The antibody Fv in this run covered a helical surface of the flagellar protein FliT, where aliphatic and aromatic side chains lay among glutamates, glutamines and threonines. All structures and binding effects described here came from prediction, and none from measurement.

Target: MMIQAMTFKLSQQIDDYLDLLNYAKLIGDLEWSADILQTLETLYNTGEEELRKDLEEQLWRQFDQVNARMMDLFVQIRQSEDEAHKQILLEQMWTLKLERITISQQLKTHTDKI

Starting antibody: VH: QVQLQESGAELVRPGASVKLSCKASGYTSTDYFMNWVKQRPGQGLEWIGNIFVGSSNTNYNQKFKDKATLTVDKSSNTAYIQLSSPTSEDSAVYYCTRGDEYGAYWGQGTTLTVSA VL: DIQLTQSPALMSASPGEKVTMTCSASSSVAVIYWYQQKPRSSPKPWIYLVLNLASGVPARFSGSGSGTSYSLTISSMEAEDAATYYCQQLKDNRYTFGGGTKLELK

Here is the predicted structure of the unmutated complex.
Amino acid sequence: MMIQAMTFKLSQQIDDYLDLLNYAKLIGDLEWSADILQTLETLYNTGEEELRKDLEEQLWRQFDQVNARMMDLFVQIRQSEDEAHKQILLEQMWTLKLERITISQQLKTHTDKI
Amino acid sequence: QVQLQESGAELVRPGASVKLSCKASGYTSTDYFMNWVKQRPGQGLEWIGNIFVGSSNTNYNQKFKDKATLTVDKSSNTAYIQLSSPTSEDSAVYYCTRGDEYGAYWGQGTTLTVSA
Amino acid sequence: DIQLTQSPALMSASPGEKVTMTCSASSSVAVIYWYQQKPRSSPKPWIYLVLNLASGVPARFSGSGSGTSYSLTISSMEAEDAATYYCQQLKDNRYTFGGGTKLELK
């Protein structure tokens, strides 16, 4: 949703400047046309950077959420007096460790592409 | 020093249920899943399923759900795979493997031969 | 379940050649493991978490990839590298192995 919303806003801005470019060309203002083209180039580059940054932030939020869940589970394990319940919690902890390393790898892969 | 010691080679007749074992040492077995993997001669690796030793909760590959039953004995740190109604297609090497985020430790494998 | 397709199924390389084999997933995975297996031996951990060499693995090996496309590369083939290589994923604690790439010395 966030990525789609940013793409929509960027698309609207590009459409607006394309309309202005068409008008500038219609009245023969070559200098204004060149300024509009430069603005479009800048807008495209900025939009790509913002999308990449938003994806990285989403991954970091997911990582923090998993770490918080692991800490909460660790507390529950330490407080548990029921061995059968503790074993179920340990199984859940094992699953969270896999989720954590998966997100960590996704973060590494995303960062290395920059 | 993680070690997974599997039971010895087995020769069974078709239909005679068989139970293979995997004894774990060098770590706290109740904190981990134990996986079972099948490899027929000249063929690739097939995941059968796993079991969390501490809870005995299981996950099965759908292909093996009616063929294999995974159990554990926590007191002896031993995992078991039982194969029902074996056929020649069950003749294979069976590996136990302890999954880890840094790779897996593998047993030496148990060869099962189902004779006609 | 996620299917892993390894390509090629069989390949040959002369000593010193660069070798690249691939592992394609039917849907995106975040991590891939590689195993080396020689005849009459259990699989050995070779590469974990896409790119990390297991203990004792020569530096001529490397792993790469993301999403649905992963590869194992040997920068310079050695005779001892002849083996079958399997990729593996473990999403949702359900393992899937690729069909294997058998690498022979030419």

Antibody residues carry H: or L: for the heavy or light chain, each numbered sequentially, and unprefixed residues belong to FliT. Each candidate was one swap made on the parent, the best design up to that point.

## H:Phe33 to glycine

The first candidate had glycine in place of H:Phe33, a CDR-H1 residue packed against Glu91 and Trp94. It scored below the parent and gave no reliable pose. Removing the ring probably left Trp94 short of a packing partner.

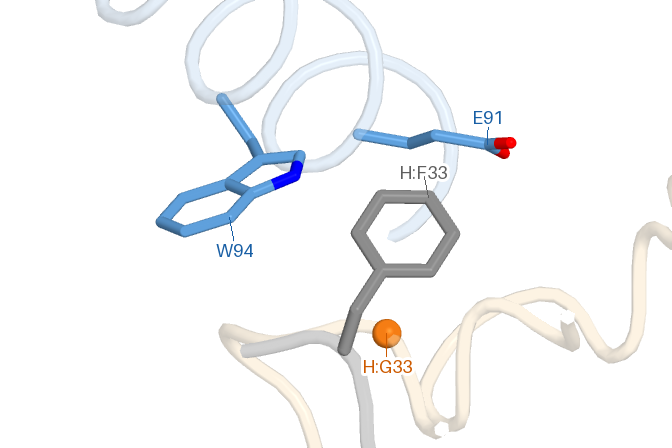
Glycine in place of H:Phe33 near Glu91 and Trp94, with the old side chain gray, the new residue orange and the target blue. Here and below, any dashes link polar atoms that lie close in one sampled model; some don't hold up in repeat predictions, and the text doesn't count them.

## H:Glu101 to glutamine

In CDR-H3, H:Glu101 rested on Ile101. Glutamine in its place was expected to reduce affinity, and the binding mode was uncertain. The two side chains are similar in shape, so charge may have mattered, although the contacts did not show how.

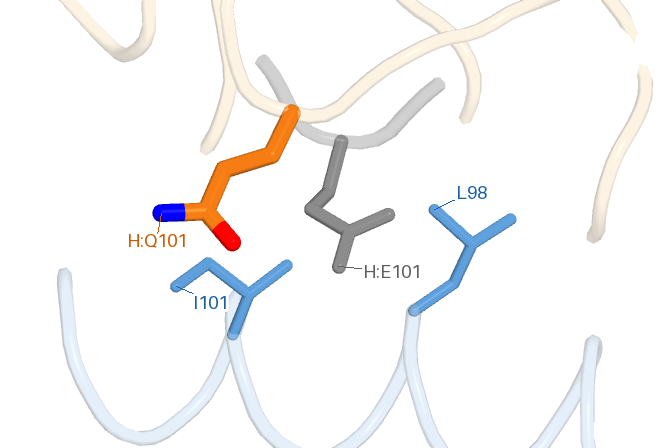
Glutamine in place of H:Glu101, overlaid on the parent's pose with Leu98 and Ile101.

## L:Ala30 to glutamine

Glutamine went in place of L:Ala30, whose methyl group in CDR-L1 met Thr102 and Gln106. The candidate scored lower, with no dependable placement. A long polar side chain may have been hard to fit so near the helix.

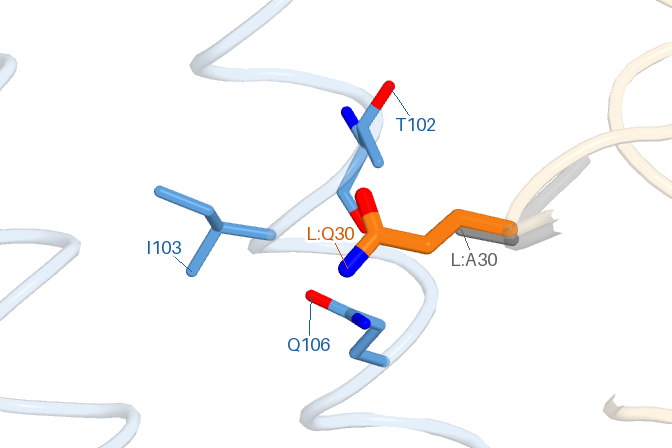
Glutamine in place of L:Ala30, overlaid on the parent's pose with Thr102, Ile103 and Gln106.

## L:Leu90 to isoleucine

L:Leu90, in CDR-L3, lay against Leu98. With isoleucine in its place, the candidate scored about level with the parent, which was retained. The pose was unresolved, but similar size and hydrophobicity plausibly made the isomer tolerable.

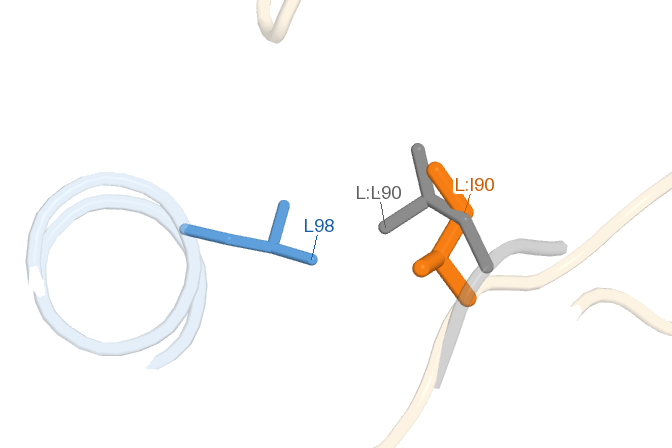
Isoleucine in place of L:Leu90, beside Leu98.

## H:Phe52 to arginine

Next came arginine in place of H:Phe52, the CDR-H2 ring covering Leu90, Glu91 and Trp94. Predicted affinity fell, and no trustworthy pose emerged. Any attraction to Glu91 apparently failed to make up for the lost aromatic packing.

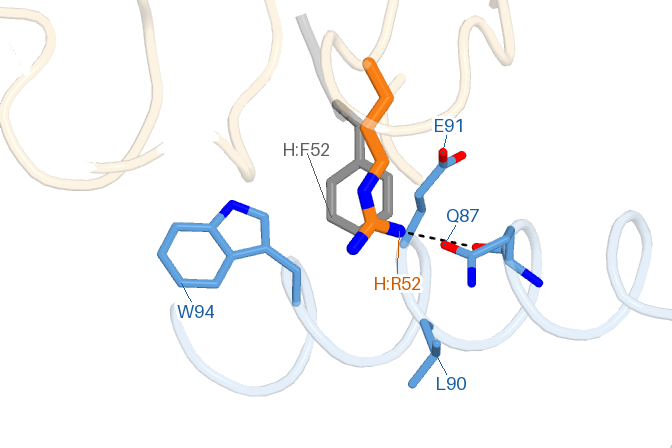
Arginine in place of H:Phe52, with Gln87, Leu90, Glu91 and Trp94.

## H:Gly99 to isoleucine

H:Gly99, in CDR-H3, only grazed Trp94. Isoleucine in its place scored above the parent and was carried forward.

The new side chain brushed Trp94 and Leu98, and the pose shifted. L:Ala30 gained Glu99 and lost Gln106, L:Val31 moved from Gln105 to Leu98 and Glu99, and L:Val50 also left Gln105. With so little direct contact, the benefit may have come from shaping the loop and reseating the antibody.

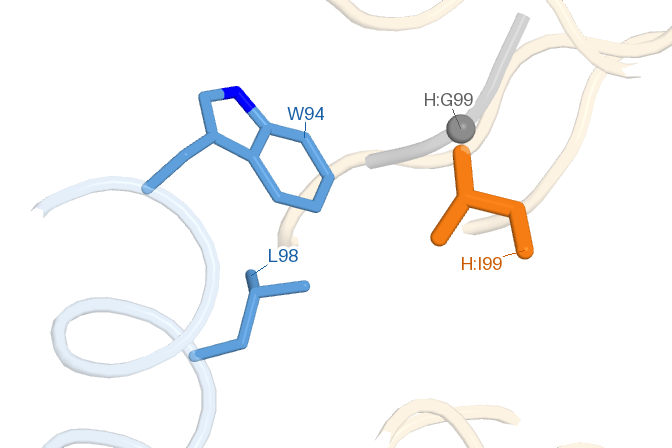
Isoleucine in place of H:Gly99 near Trp94 and Leu98, with the old binder laid onto the new pose.

## H:Asn57 to lysine

This candidate carried lysine in place of H:Asn57, which packed against Glu91 from CDR-H2 and hydrogen-bonded to it. The swap was expected to reduce affinity and left the pose in doubt. Lysine complemented the charge, but was probably too long to reproduce the amide's close fit.

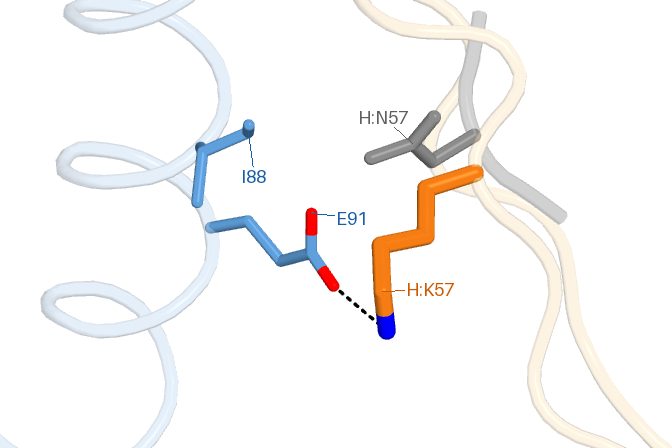
Lysine in place of H:Asn57, with Ile88 and Glu91.

## L:Leu49 to histidine

From CDR-L2, L:Leu49 reached Leu98, Ile101 and Thr102. Histidine in its place scored far below the parent, with no credible pose. A flat, polar ring was presumably a poor match for this largely aliphatic patch.

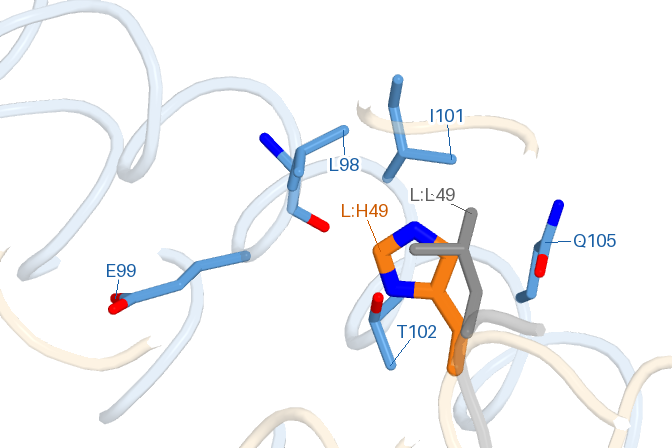
Histidine in place of L:Leu49, overlaid on the parent's pose with Leu98, Ile101 and Thr102.

## L:Asn93 to arginine

Arginine was tried in place of L:Asn93, a CDR-L3 residue hydrogen-bonded to Thr95 and the backbone of Glu91. Expected affinity dropped sharply, and the complex could not be placed reliably. Both bonds likely depended on a short side chain held close to the helix.

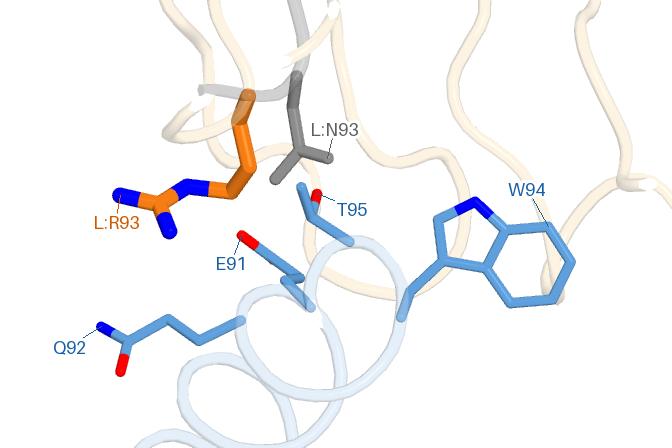
Arginine in place of L:Asn93, with Glu91, Gln92, Trp94 and Thr95.

## H:Phe33 to tryptophan

H:Phe33 still lay on Glu91 and Trp94 when tryptophan was put in its place. This candidate scored below the parent and lacked a settled pose. Since glycine had also lost ground, the site seemed to favor a ring of about phenylalanine's size.

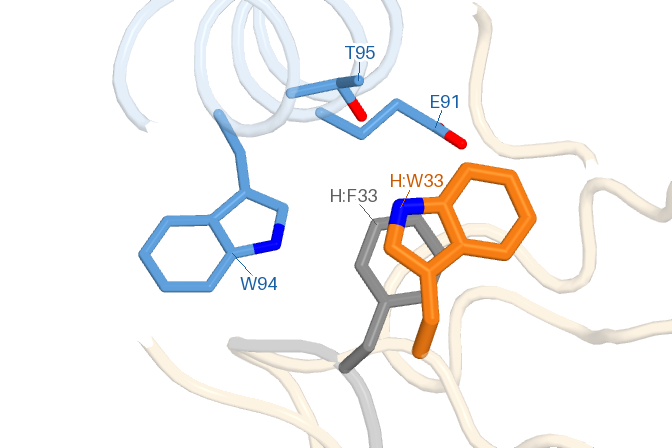
Tryptophan in place of H:Phe33, with Glu91, Trp94 and Thr95.

## L:Val31 to threonine

Threonine went in place of L:Val31, the CDR-L1 residue then touching Leu98 and Glu99. The swap was expected to enhance affinity, and the candidate became the parent.

L:Thr31 packed against Thr102 and hydrogen-bonded to it, while L:Leu90 picked up contact with Leu98. Threonine exchanges one of valine's methyls for a hydroxyl, so it probably supplied a polar partner without demanding more room.

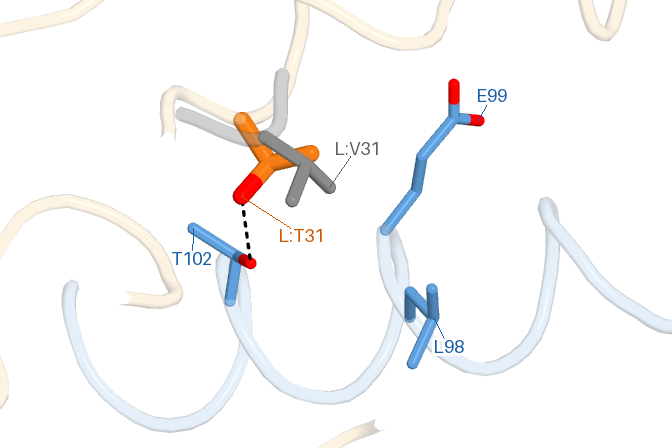
Threonine in place of L:Val31, with Leu98, Glu99 and Thr102.

## H:Ile99 to threonine

H:Ile99 made only glancing contact with Trp94 and Leu98. Threonine in its place left predicted affinity essentially unchanged, so isoleucine stayed. The same light contacts persisted, and L:Ser28 gained a hydrogen bond to Gln62. Both side chains branch at the beta carbon, which may have mattered more than hydrophobicity.

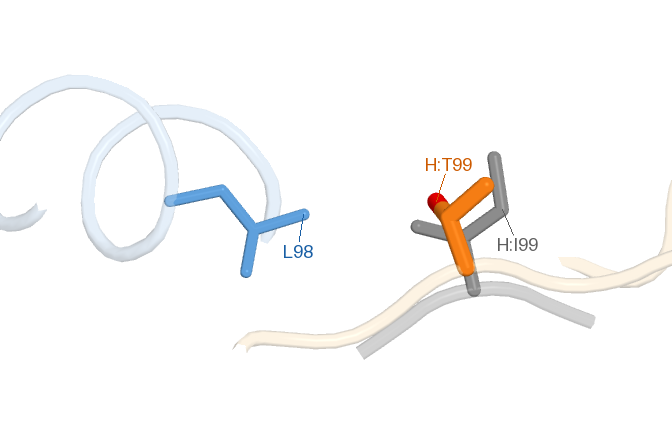
Threonine in place of H:Ile99, beside Leu98.

## L:Thr31 to glutamine

With glutamine in place of L:Thr31, which packed on Thr102 and hydrogen-bonded to it, the candidate scored far below the parent.

Glutamine bonded to both Thr102 and Gln105, but the pose moved. Hydrogen bonds formed from the L:Leu49 backbone to Gln105 and from L:Tyr95 to Trp94, and L:Ala30 traded Glu99 for Thr102. Meanwhile H:Phe52 lost Trp94 and L:Leu49 lost Leu98. The added bonds apparently could not repay the disrupted hydrophobic packing.

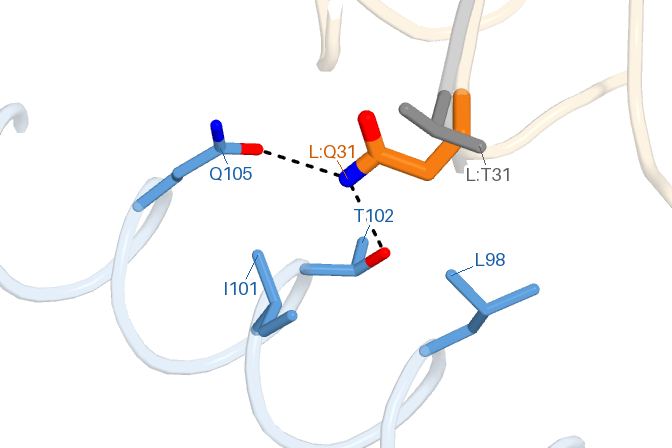
Glutamine in place of L:Thr31 near Leu98, Ile101, Thr102 and Gln105, with the old binder laid onto the new pose.

## L:Thr31 to isoleucine

Isoleucine was then tried in place of L:Thr31, the partner of Thr102. A large reduction in affinity was expected.

Like valine, isoleucine lay against Leu98 and Glu99, with no bond to Thr102. In addition, L:Leu49 and L:Leu90 both lost Leu98, and L:Tyr95 lost its hydrogen bond to Thr95. Taken together, the variants suggested that this position needed a small side chain, preferably with a hydroxyl.

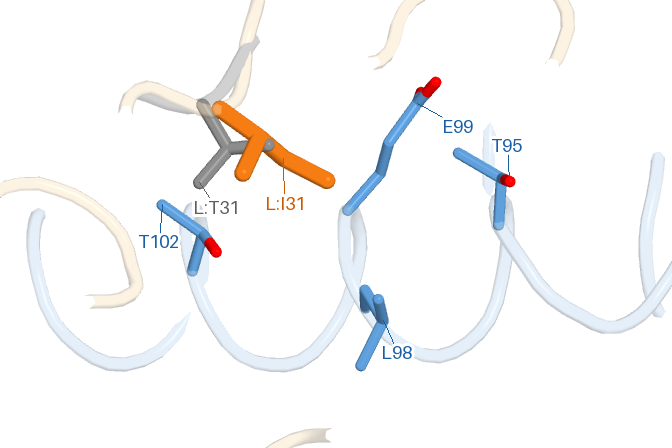
Isoleucine in place of L:Thr31, with Thr95, Leu98, Glu99 and Thr102.

## L:Leu49 to isoleucine

In the current parent, L:Leu49 sat against Leu98 and Ile101. The candidate with isoleucine in its place scored much lower and had no convincing pose. Histidine had also fared badly, but here hydrophobicity was preserved, pointing to leucine's particular shape as the likely requirement.

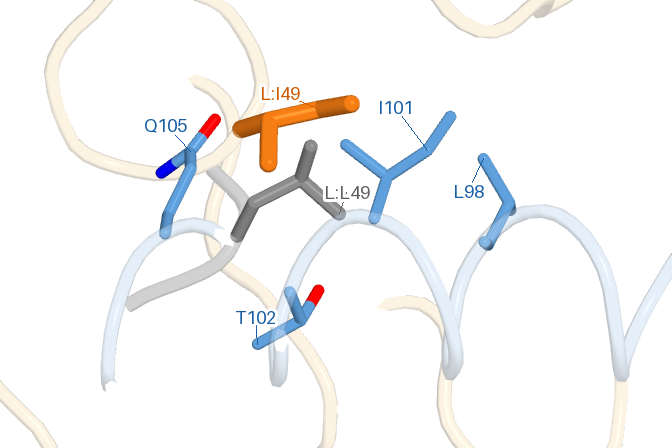
Isoleucine in place of L:Leu49, with Leu98, Ile101, Thr102 and Gln105.

## H:Gly54 to lysine

Lysine went in place of H:Gly54, which skimmed Gln87 from CDR-H2. This candidate scored above the parent and succeeded it.

The lysine made no persistent contact with FliT. Elsewhere, the H:Asp31 backbone hydrogen-bonded to Trp94, both L:Ser28 and the L:Val29 backbone bonded to Gln62, and H:Phe52 let go of Leu90. The effect was presumably indirect, and the contacts did not explain why lysine produced it.

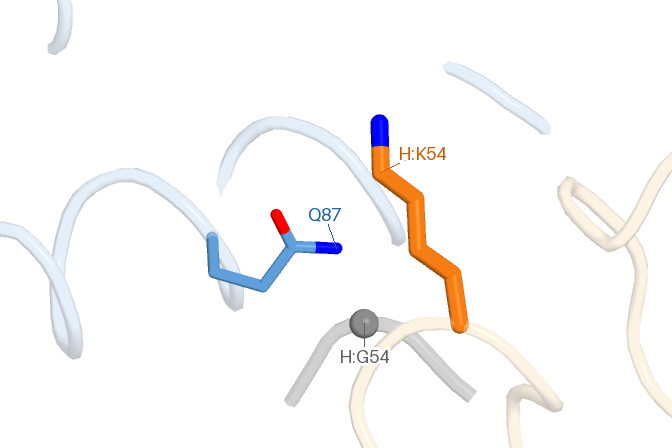
Lysine in place of H:Gly54, near Gln87.

## L:Leu90 to lysine

L:Leu90 now packed against Thr95 and Leu98. Lysine in its place was expected to reduce affinity greatly, and the pose became unreliable, so the parent stood. Isoleucine had been tolerated in an earlier parent, which suggested that the trouble was burying a charge beside Leu98.

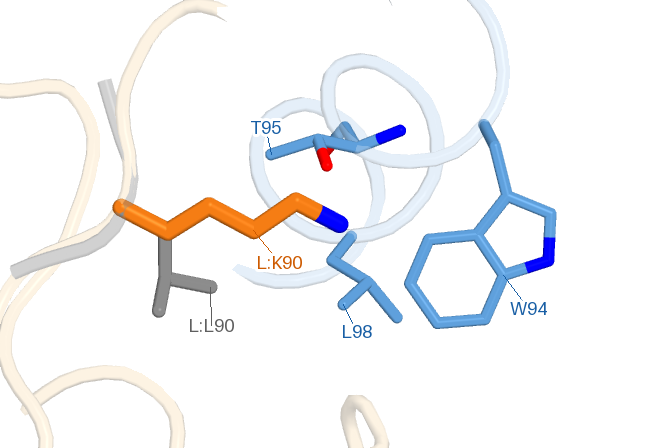
Lysine in place of L:Leu90, overlaid on the parent's pose with Trp94, Thr95 and Leu98.

## What the predictions favored on FliT

The best design combined H:Ile99, L:Thr31 and H:Lys54. It scored far above the starting antibody, with a confidently predicted interface.

Final antibody: VH: QVQLQESGAELVRPGASVKLSCKASGYTSTDYFMNWVKQRPGQGLEWIGNIFVKSSNTNYNQKFKDKATLTVDKSSNTAYIQLSSPTSEDSAVYYCTRIDEYGAYWGQGTTLTVSA VL: DIQLTQSPALMSASPGEKVTMTCSASSSVATIYWYQQKPRSSPKPWIYLVLNLASGVPARFSGSGSGTSYSLTISSMEAEDAATYYCQQLKDNRYTFGGGTKLELK

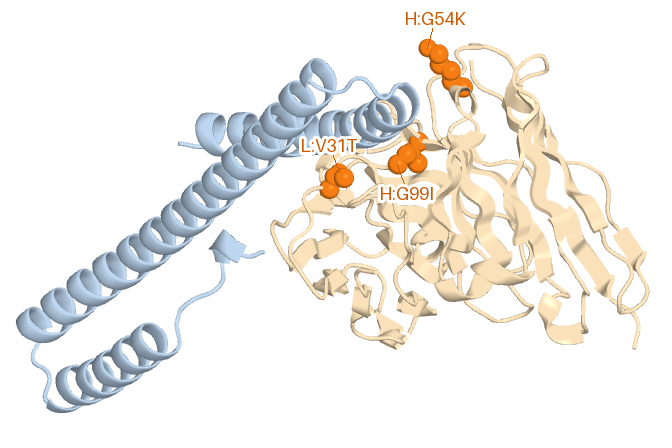
The whole final complex, with FliT pale blue, the antibody pale orange and the side chains that differ from the start as orange spheres.

The predictions favored closely fitted hydrophobic side chains around Trp94 and Leu98. That meant phenylalanines at H:33 and H:52 for Trp94, and leucine at L:49, an aliphatic residue at L:90 and a beta-branched one at H:99 for Leu98. Glutamate was preferred to glutamine at H:101, against Ile101.

The polar sites favored short partners: H:Asn57 for Glu91, L:Asn93 for Thr95 and the Glu91 backbone, and L:Thr31 for Thr102, with a small alanine next door at L:30. Lysine was favored over glycine at H:54, off the contact surface. Further modelled hydrogen bonds joined the light chain to Gln58, Gln62, Gln105 and Gln106, though no swap tested them directly.

The changes to avoid, by these predictions, were long cationic side chains at close contacts, even beside Glu91, a resized ring at H:33, a reshaped side chain at L:49, extra bulk at L:30 or L:31, and hydrogen bonds gained at the cost of packing on Trp94 and Leu98.